# A helical minibinder on a bacterial cyclophilin-like domain

The binder covers a surface made mostly of loops, with a few adjoining strands, on a bacterial cyclophilin-like domain-containing protein. The patch mixes small residues and prolines with aromatic and charged side chains, and the binder is a 74-residue design with three helices. All structures and effects on binding described here come from calculation, not from experiment.

Target sequence: MKASTVSAKIRWRKRSAFSIALFVACSGATNAVYSAPGGPTNQATSRSEGTHPVHVQIAIGSRTMEATLGDNPAAQDFAAQLPVTVILRDLSDAEKVSGALPKPLSQDGARRTDAGSPGDIAYYAPWGNIAFYRGRGPDAAGVIKIGRITSGVEALNQSGTVRATISRSDEH

Starting binder: MEEIRREIRELRERKERVDDEADEAYKQIQAEAAERGEPNPAIAEDSPAGRRLFELHKQLYEIRDRLIELEDRL

Predicted starting complex, target first:
């Protein structure tokens, strides 16, 4: 008898996952242009053939994570919007998600479906937001991986809503 | 063993149907945004299509959990 236990739904009930009307927490992006001149993209010299990864620092709550962005079109669009400040909330035990980004990211070349794994950063096209994975997400249409957390991933274990500021870490 | 593999195939077929429904809901969100003249379709989750996507996403998590459980038995 292969009586499958349907205990899977129990995991989903860890906390009240009812914060449905919680979006557009990306307000305050009006001052996103803080130190644009700080690193006068001289090194840019149009050598952005994507031979070197973009490193970012994520100040999240009282902690810091480091990550590397990929070089697909979505990741490039995300990097071009940095620095950004977003509000993250727990969508599930596996991921924290932001509100919608000010501008959508390109979906060029994306797989039809993809699945987040622990440490992944992904764009979810239907909601126009990003997710930080601390567990295994489902394989879902519209998920596009844009980066990976390389250190500090335990910071995602902070419960509840947290503010996160994502910036390039290669600049002095 | 064969029954476990059959359940896995059935779950993947169910997942394909869920993905198709999610694609349709996404198209609806894009259409609603276009009607409002909004360049970014960042739709609140409580719109009809946004809520449907949220429910479909929950089903994908259930399928994922079941697949993990079955794979542990192989």
């Amino acid at each position: 008898m292969k009586a499958s236990t349907v205990s899977a739904k129990i995991r989903w009930r860890k906390r009240s996952a009812f914060s449905i009307a919680l979006f557009v927490a990306c307000s305050g992006a009006t001052n996103a242009v803080y130190s644009a001149p700080g690193g006068p993209t001289n090194q840019a010299t149009s050598r952005s053939e994507g031979t070197h990864p973009v490193h970012v620092q994520i100040a999240i709550g009282s902690r810091t994570m480091e990550a590397t962005l990929g070089d697909n079109p979505a990741a490039q669009d995300f990097a071009a919007q940095l620095p950004v400040t977003v509000i993250l909330r727990d969508l599930s035990d596996a991921e924290k998600v932001s509100g919608a980004l000010p501008k959508p990211l390109s979906q060029d070349g994306a797989r039809r479906t993809d699945a987040g794994s622990p440490g992944d950063i992904a764009y979810y096209a239907p909601w126009g937001n990003i997710a930080f994975y601390r567990g295994r997400g489902p394989d879902a249409a519209g998920v596009i991986k844009i980066g990976r957390i390389t250190s500090g991933v335990e910071a995602l274990n902070q419960s509840g809503t947290v503010r996160a500021t994502i910036s390039r870490s290669d600049e002095h | 063993m064969e029954e476990i593999r059959r359940e896995i195939r059935e779950l993947r077929e169910r997942k394909e149907r869920v993905d198709d429904e999610a694609d349709e809901a996404y198209k609806q969100i894009q259409a609603e945004a276009a009607e409002r003249g909004e360049p970014n379709p960042a739709i609140a989750e409580d719109s009809p299509a946004g809520r449907r996507l949220f429910e479909l996403h929950k089903q994908l998590y259930e399928i994922r959990d079941r697949l993990i459980e079955l794979e542990d038995r192989l």

At the start, the binder's first helix faces target R112, D139 and P126. Its second helix lies near target W127, and its third runs past target E95 and R136–A140. Mutations always refer to the binder, and each trial builds on, and is compared with, the best design so far.

## Charged contacts on the first two helices

Trial 1 makes E45K in the second helix, and computed binding goes up. The glutamate formed a salt bridge with target R89 and lay against F23 and W127, while the lysine has no lasting partner. The binder settles differently, bringing its A42 and H57 against target W127. The gain may come from this repositioning, and K45 is carried forward.

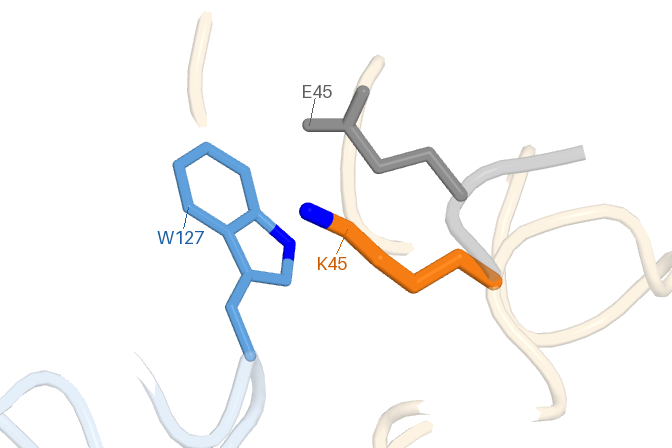
E45K near target W127, with the old binder overlaid on the new pose, the old side chain gray, the new one orange and target residues blue. In every panel, a dashed line is a polar contact in that particular model; the text goes by what most predictions agree on, which may be fewer bonds.

In trial 2, D23Y in the first helix is predicted to destabilize the complex severely. The tyrosine rests against target R112 but cannot replace the aspartate's salt bridge to it. The binder also moves, and its A42 and H57 leave target W127. In this setting the new ring apparently does not make up for those losses, so D23 stays.

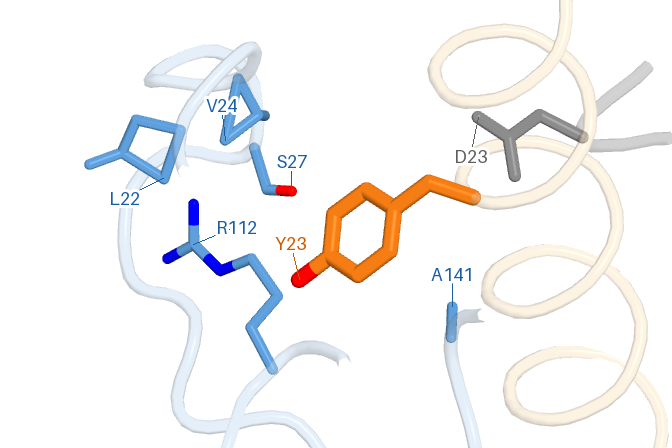
D23Y with target R112 and A141, along with L22, V24 and S27.

Trial 3 combines D19L with D23Y, and the modelled interaction gets stronger. Binder D19 only grazed the target, whereas leucine fits against target T113, D139 and A140. Y23 again gives up the salt bridge, but now contacts target A141 as well as R112. As the binder repositions, its I29 reaches target W127 and its Q30 hydrogen-bonds to Q107.

D19L is all that separates this design from that of trial 2, so it accounts for the turnaround. It plausibly helps by adding nonpolar contact and removing a negative charge beside target D139. Both mutations are kept.

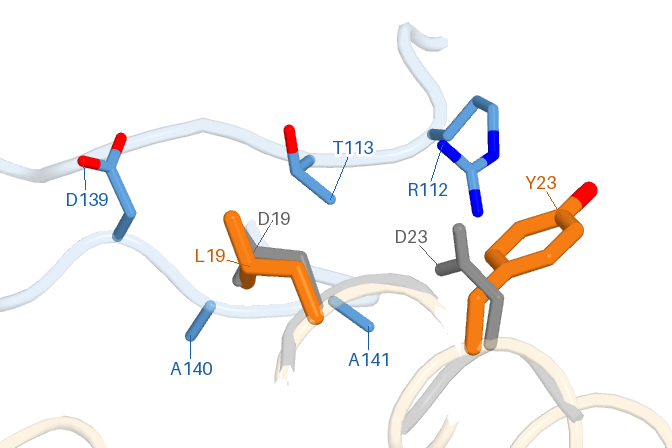
D19L and D23Y with target R112, T113 and D139–A141, the old binder overlaid on the new pose.

## The third helix and the R136–A141 loop

With K58R in the third helix, trial 4 leaves computed binding essentially unchanged. The lysine touched target S16, and the arginine keeps the charge but finds no regular partner. That contact seems to matter little, and K58 stays.

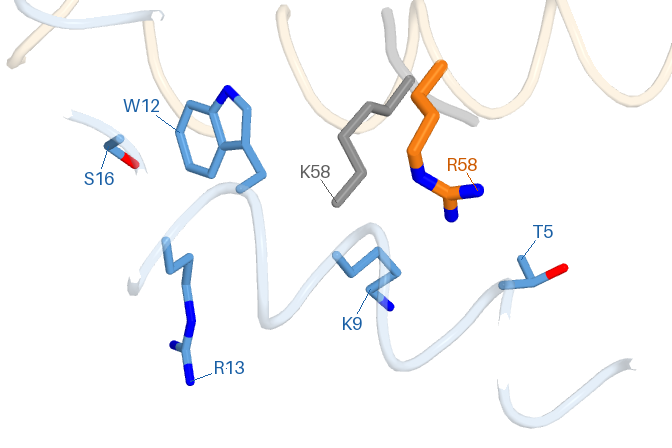
K58R with target K9, W12, R13 and S16.

Trial 5 pairs F54T and H57F in the same helix, and the calculation has no clear preference. Position 54 goes from no persistent contact to a faint one with target W127. F57 lies against target L91, Y124, P138 and A140, which the histidine only skimmed. This fuller contact, which comes with a change in the binder's placement, brings no net predicted gain, and neither mutation is kept.

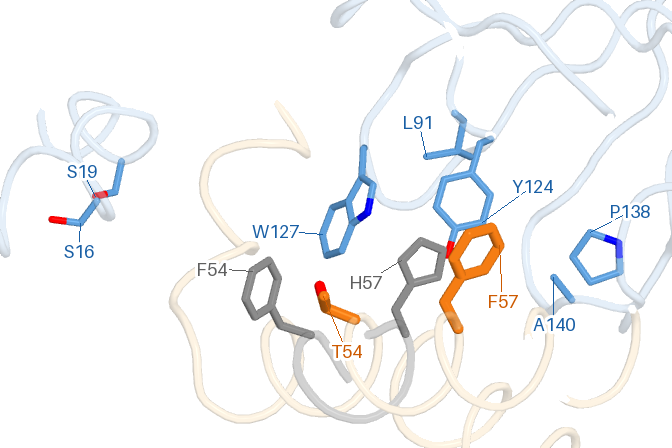
F54T and H57F with target L91, Y124, W127, P138 and A140.

Trial 6 introduces L19N in the first helix and I68F in the third, and computed binding goes down. Asparagine stays near target T113 and A140 and hydrogen-bonds to the backbone of D139 and A141. F68 contacts target R136, as the isoleucine did. The binder shifts, losing its Q30 hydrogen bond to target Q107 and its E71 salt bridge to R136. The new hydrogen bonds may not repay the cost of taking an amide out of water, but either mutation could be responsible. Both are dropped.

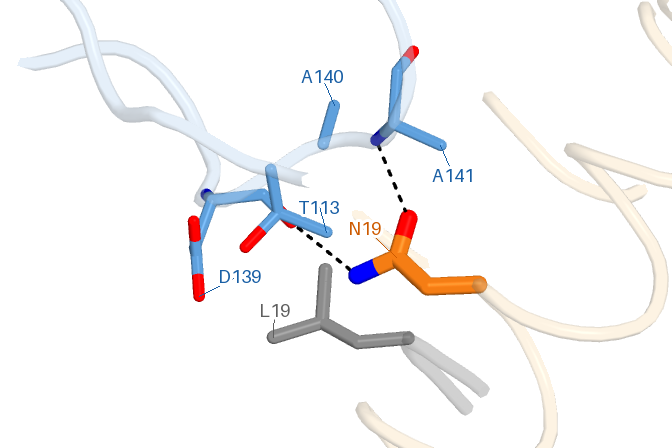
L19N with target T113, D139, A140 and A141.

## Around Q107, Y124 and P126

I29L and Q30I, at the end of the first helix, make up trial 7 and leave the modelled interaction about as strong as before. Position 29 moves from target W127 to P126, and isoleucine at 30 cannot make the glutamine's hydrogen bond to target Q107. In the adjusted pose, binder N40 meets target P104, and binder P41 trades W127 for Q107 and A125. Gains and losses may cancel, and the pair is not adopted.

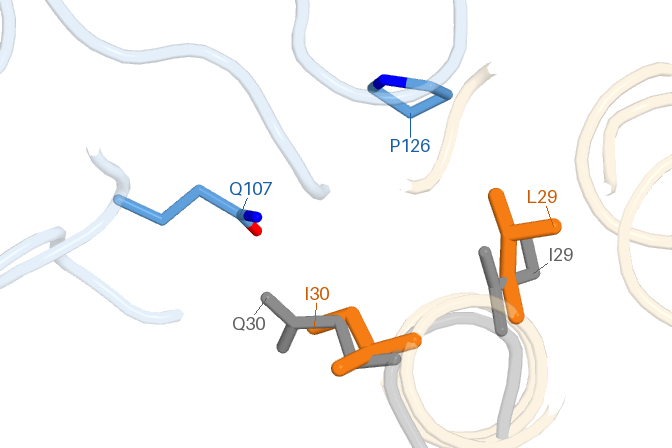
I29L and Q30I with target Q107 and P126, the old binder overlaid on the new pose.

Trial 8 makes Y26F and H57D, which together are predicted to stabilize the complex. Removing the hydroxyl at 26 costs a hydrogen bond to target Q107, but the ring stays against A125, P126 and G142. At 57, aspartate replaces the histidine's loose contacts with a hydrogen bond to target Y124. A carboxylate is a good acceptor for a tyrosine hydroxyl, which may explain the gain, although the two mutations are not tested separately. Both are carried forward.

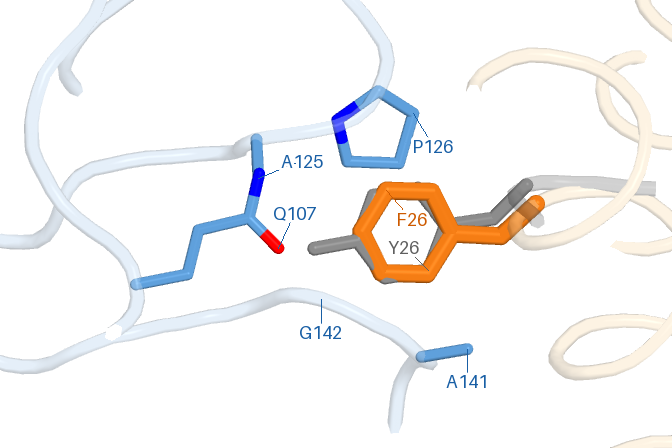
Y26F with target Q107, A125, P126, A141 and G142.

In trial 9, Q30A with L60N is strongly disfavored by the calculation. Alanine loses the hydrogen bond to target Q107. In the third helix, L60 only brushed target P138–A140, and asparagine now hydrogen-bonds to the D139 backbone. Elsewhere, binder K15 loses close contact with target D139, binder L19 leaves T113, and binder Y61 loses its hydrogen bond to S92. The Q107 bond also disappeared in trial 7 without a net penalty, so the wider disruption may matter more. Q30 and L60 stay.

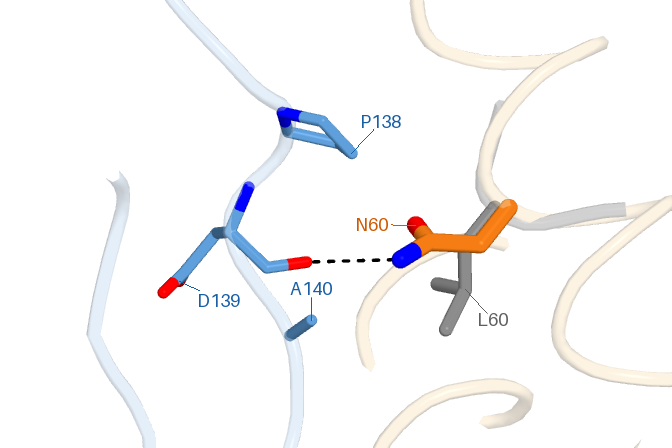
L60N with target P138, D139 and A140.

## Near W127 and R136

Trial 10 tries P39T, in the loop after the first helix, with F54Q, and computed binding holds level. The proline's slight contact with target P104 disappears, while glutamine lies more closely against target W127 than the phenylalanine did. Both changes look peripheral, and neither is kept.

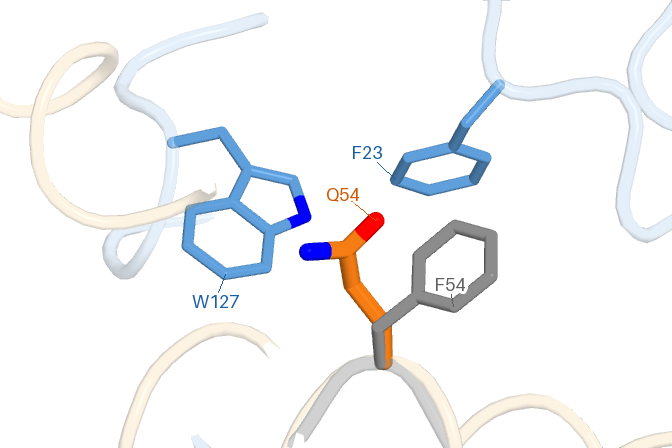
F54Q with target F23 and W127, the old binder overlaid on the new pose.

For trial 11 the mutations are K45F and L67E, with no appreciable effect on predicted stability. By now K45 touches target W127, and phenylalanine retains that contact and adds target I20. In the third helix, E67 turns a faint contact with target R136 into a salt bridge, but also sits near the negative target D139. Attraction and repulsion may offset each other, and the best design so far is unchanged.

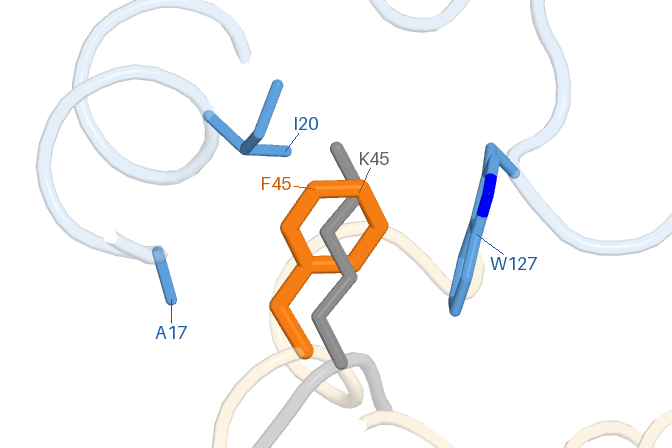
K45F with target A17, I20 and W127.

Trial 12 brings L19A and I68Q, and the modelled interaction gets much weaker. Alanine hardly reaches the target surface at T113 and D139 that leucine covered. Q68 replaces the isoleucine's nonpolar contact with a hydrogen bond to target R136, and binder E71 loses its salt bridge to that arginine. Binder K15 and Y61 also lose interactions with target D139 and S92, respectively. Poorer filling at 19 is a plausible cause, though I68Q may contribute, and both are discarded.

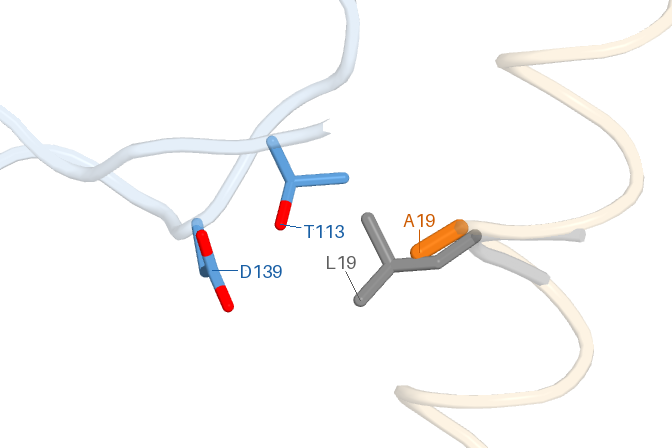
L19A with target T113 and D139, the old binder overlaid on the new pose.

Trial 13 tests F54Q alone, and computed binding stays about the same. As in trial 10, glutamine makes the closer contact with target W127, apparently to little effect. F54 is retained.

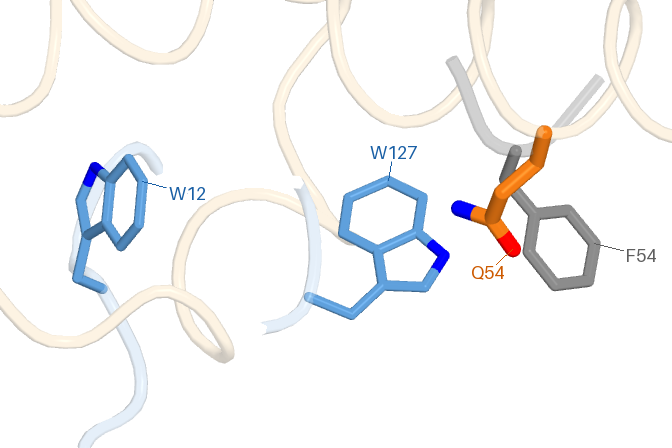
F54Q with target W12 and W127.

## The first helix and its surroundings

A25V, in trial 14, is neither favored nor disfavored by the calculation. Neither side chain at this first-helix position engages the target, which probably explains the result. A new contact between binder F54 and target I20 makes no evident difference, and A25 stays.

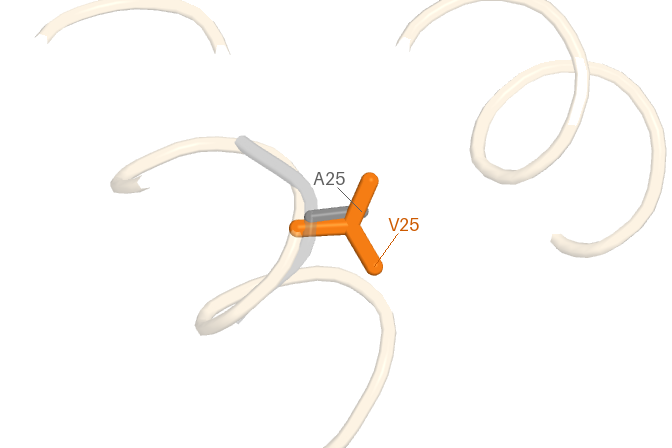
A25V with the old binder overlaid on the new pose and no target residue close enough to draw.

Trial 15 combines L19Y and I68F, and computed binding drops sharply. Tyrosine keeps the leucine's partners, extends to target R112 and A141, and hydrogen-bonds to the R112 backbone. F68 again lies against target R136. These contacts do not explain the loss. The larger ring at 19 may be hard to accommodate, but I68F also appears in trial 6 and could be harmful in both. Neither is kept.

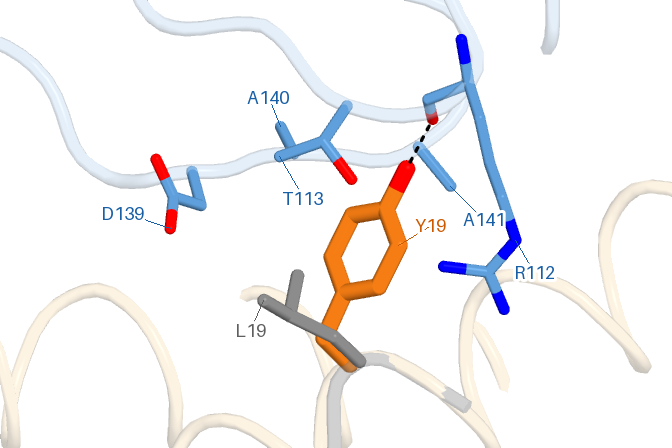
L19Y with target R112, T113, D139, A140 and A141.

In trial 16, F26Y with F54Y leaves predicted stability much as it was. The restored hydroxyl at 26 hydrogen-bonds to target Q107 again, Y54 loses the faint contact with target W127, and the binder's position adjusts. The pair is not adopted. Either ring seems acceptable at 26, which suggests, without proving, that H57D supplies the gain in trial 8.

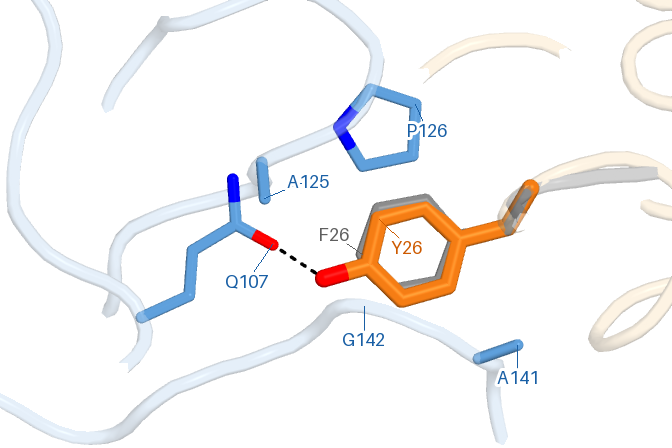
F26Y with target Q107, A125, P126, A141 and G142.

Trial 17 makes P39T alone, and the modelled interaction hardly changes. Proline and threonine both just graze target P104, consistent with a position at the rim of the interface. P39 stays.

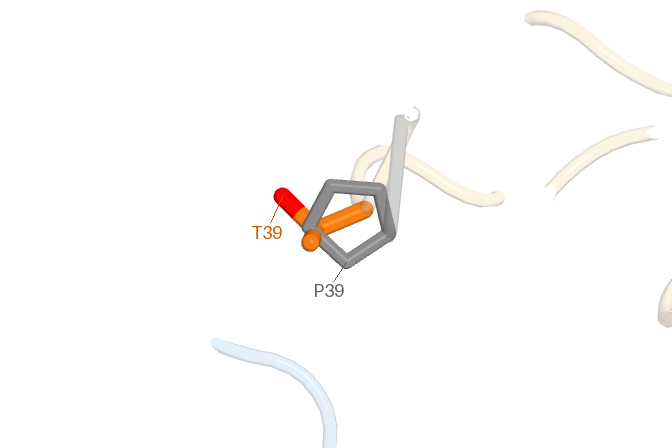
P39T with the old binder overlaid on the new pose and no target residue close enough to draw.

## What this surface wants from a binder

The best design overall comes from trial 8 and carries D19L, Y23 in place of D23, Y26F, E45K and H57D. Its computed binding is far stronger than that of the starting design, and its interface is predicted with confidence.

Final binder: MEEIRREIRELRERKERVLDEAYEAFKQIQAEAAERGEPNPAIAKDSPAGRRLFELDKQLYEIRDRLIELEDRL

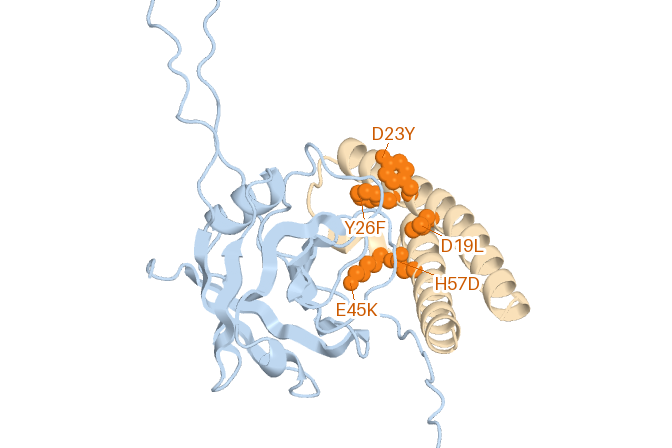
The final complex, with the target pale blue, the binder pale orange and the side chains that differ from the start as orange spheres.

On the binder's first helix, the predictions favor a medium-sized nonpolar side chain at 19, with leucine covering target T113, D139 and A140. Tyrosine at 23 is favored in the company of that leucine, and an aromatic ring at 26 lies over target A125, P126 and G142. Binder K15 and D20 supply charges complementary to target D139 and R112, while binder Q30 hydrogen-bonds to target Q107.

Binder I29, P41, K45 and L53 gather around target W127, with lysine preferred to glutamate at 45. On the third helix, the favored design has a short hydrogen-bond acceptor, D57, facing target Y124. Binder Y61 hydrogen-bonds to target S92 and E95, and binder R64, I68 and E71 hold target R136 through a backbone hydrogen bond, nonpolar contact and a salt bridge. Positions 25, 39, 54 and 58 tolerate the substitutions tried.

The predictions argue against placing Y23 beside D19, against combining Q30A with L60N, and against replacing L19 and I68 together in any of the ways tried. An added hydrogen bond or a larger contact surface does not by itself improve computed binding here, especially when established contacts are lost elsewhere.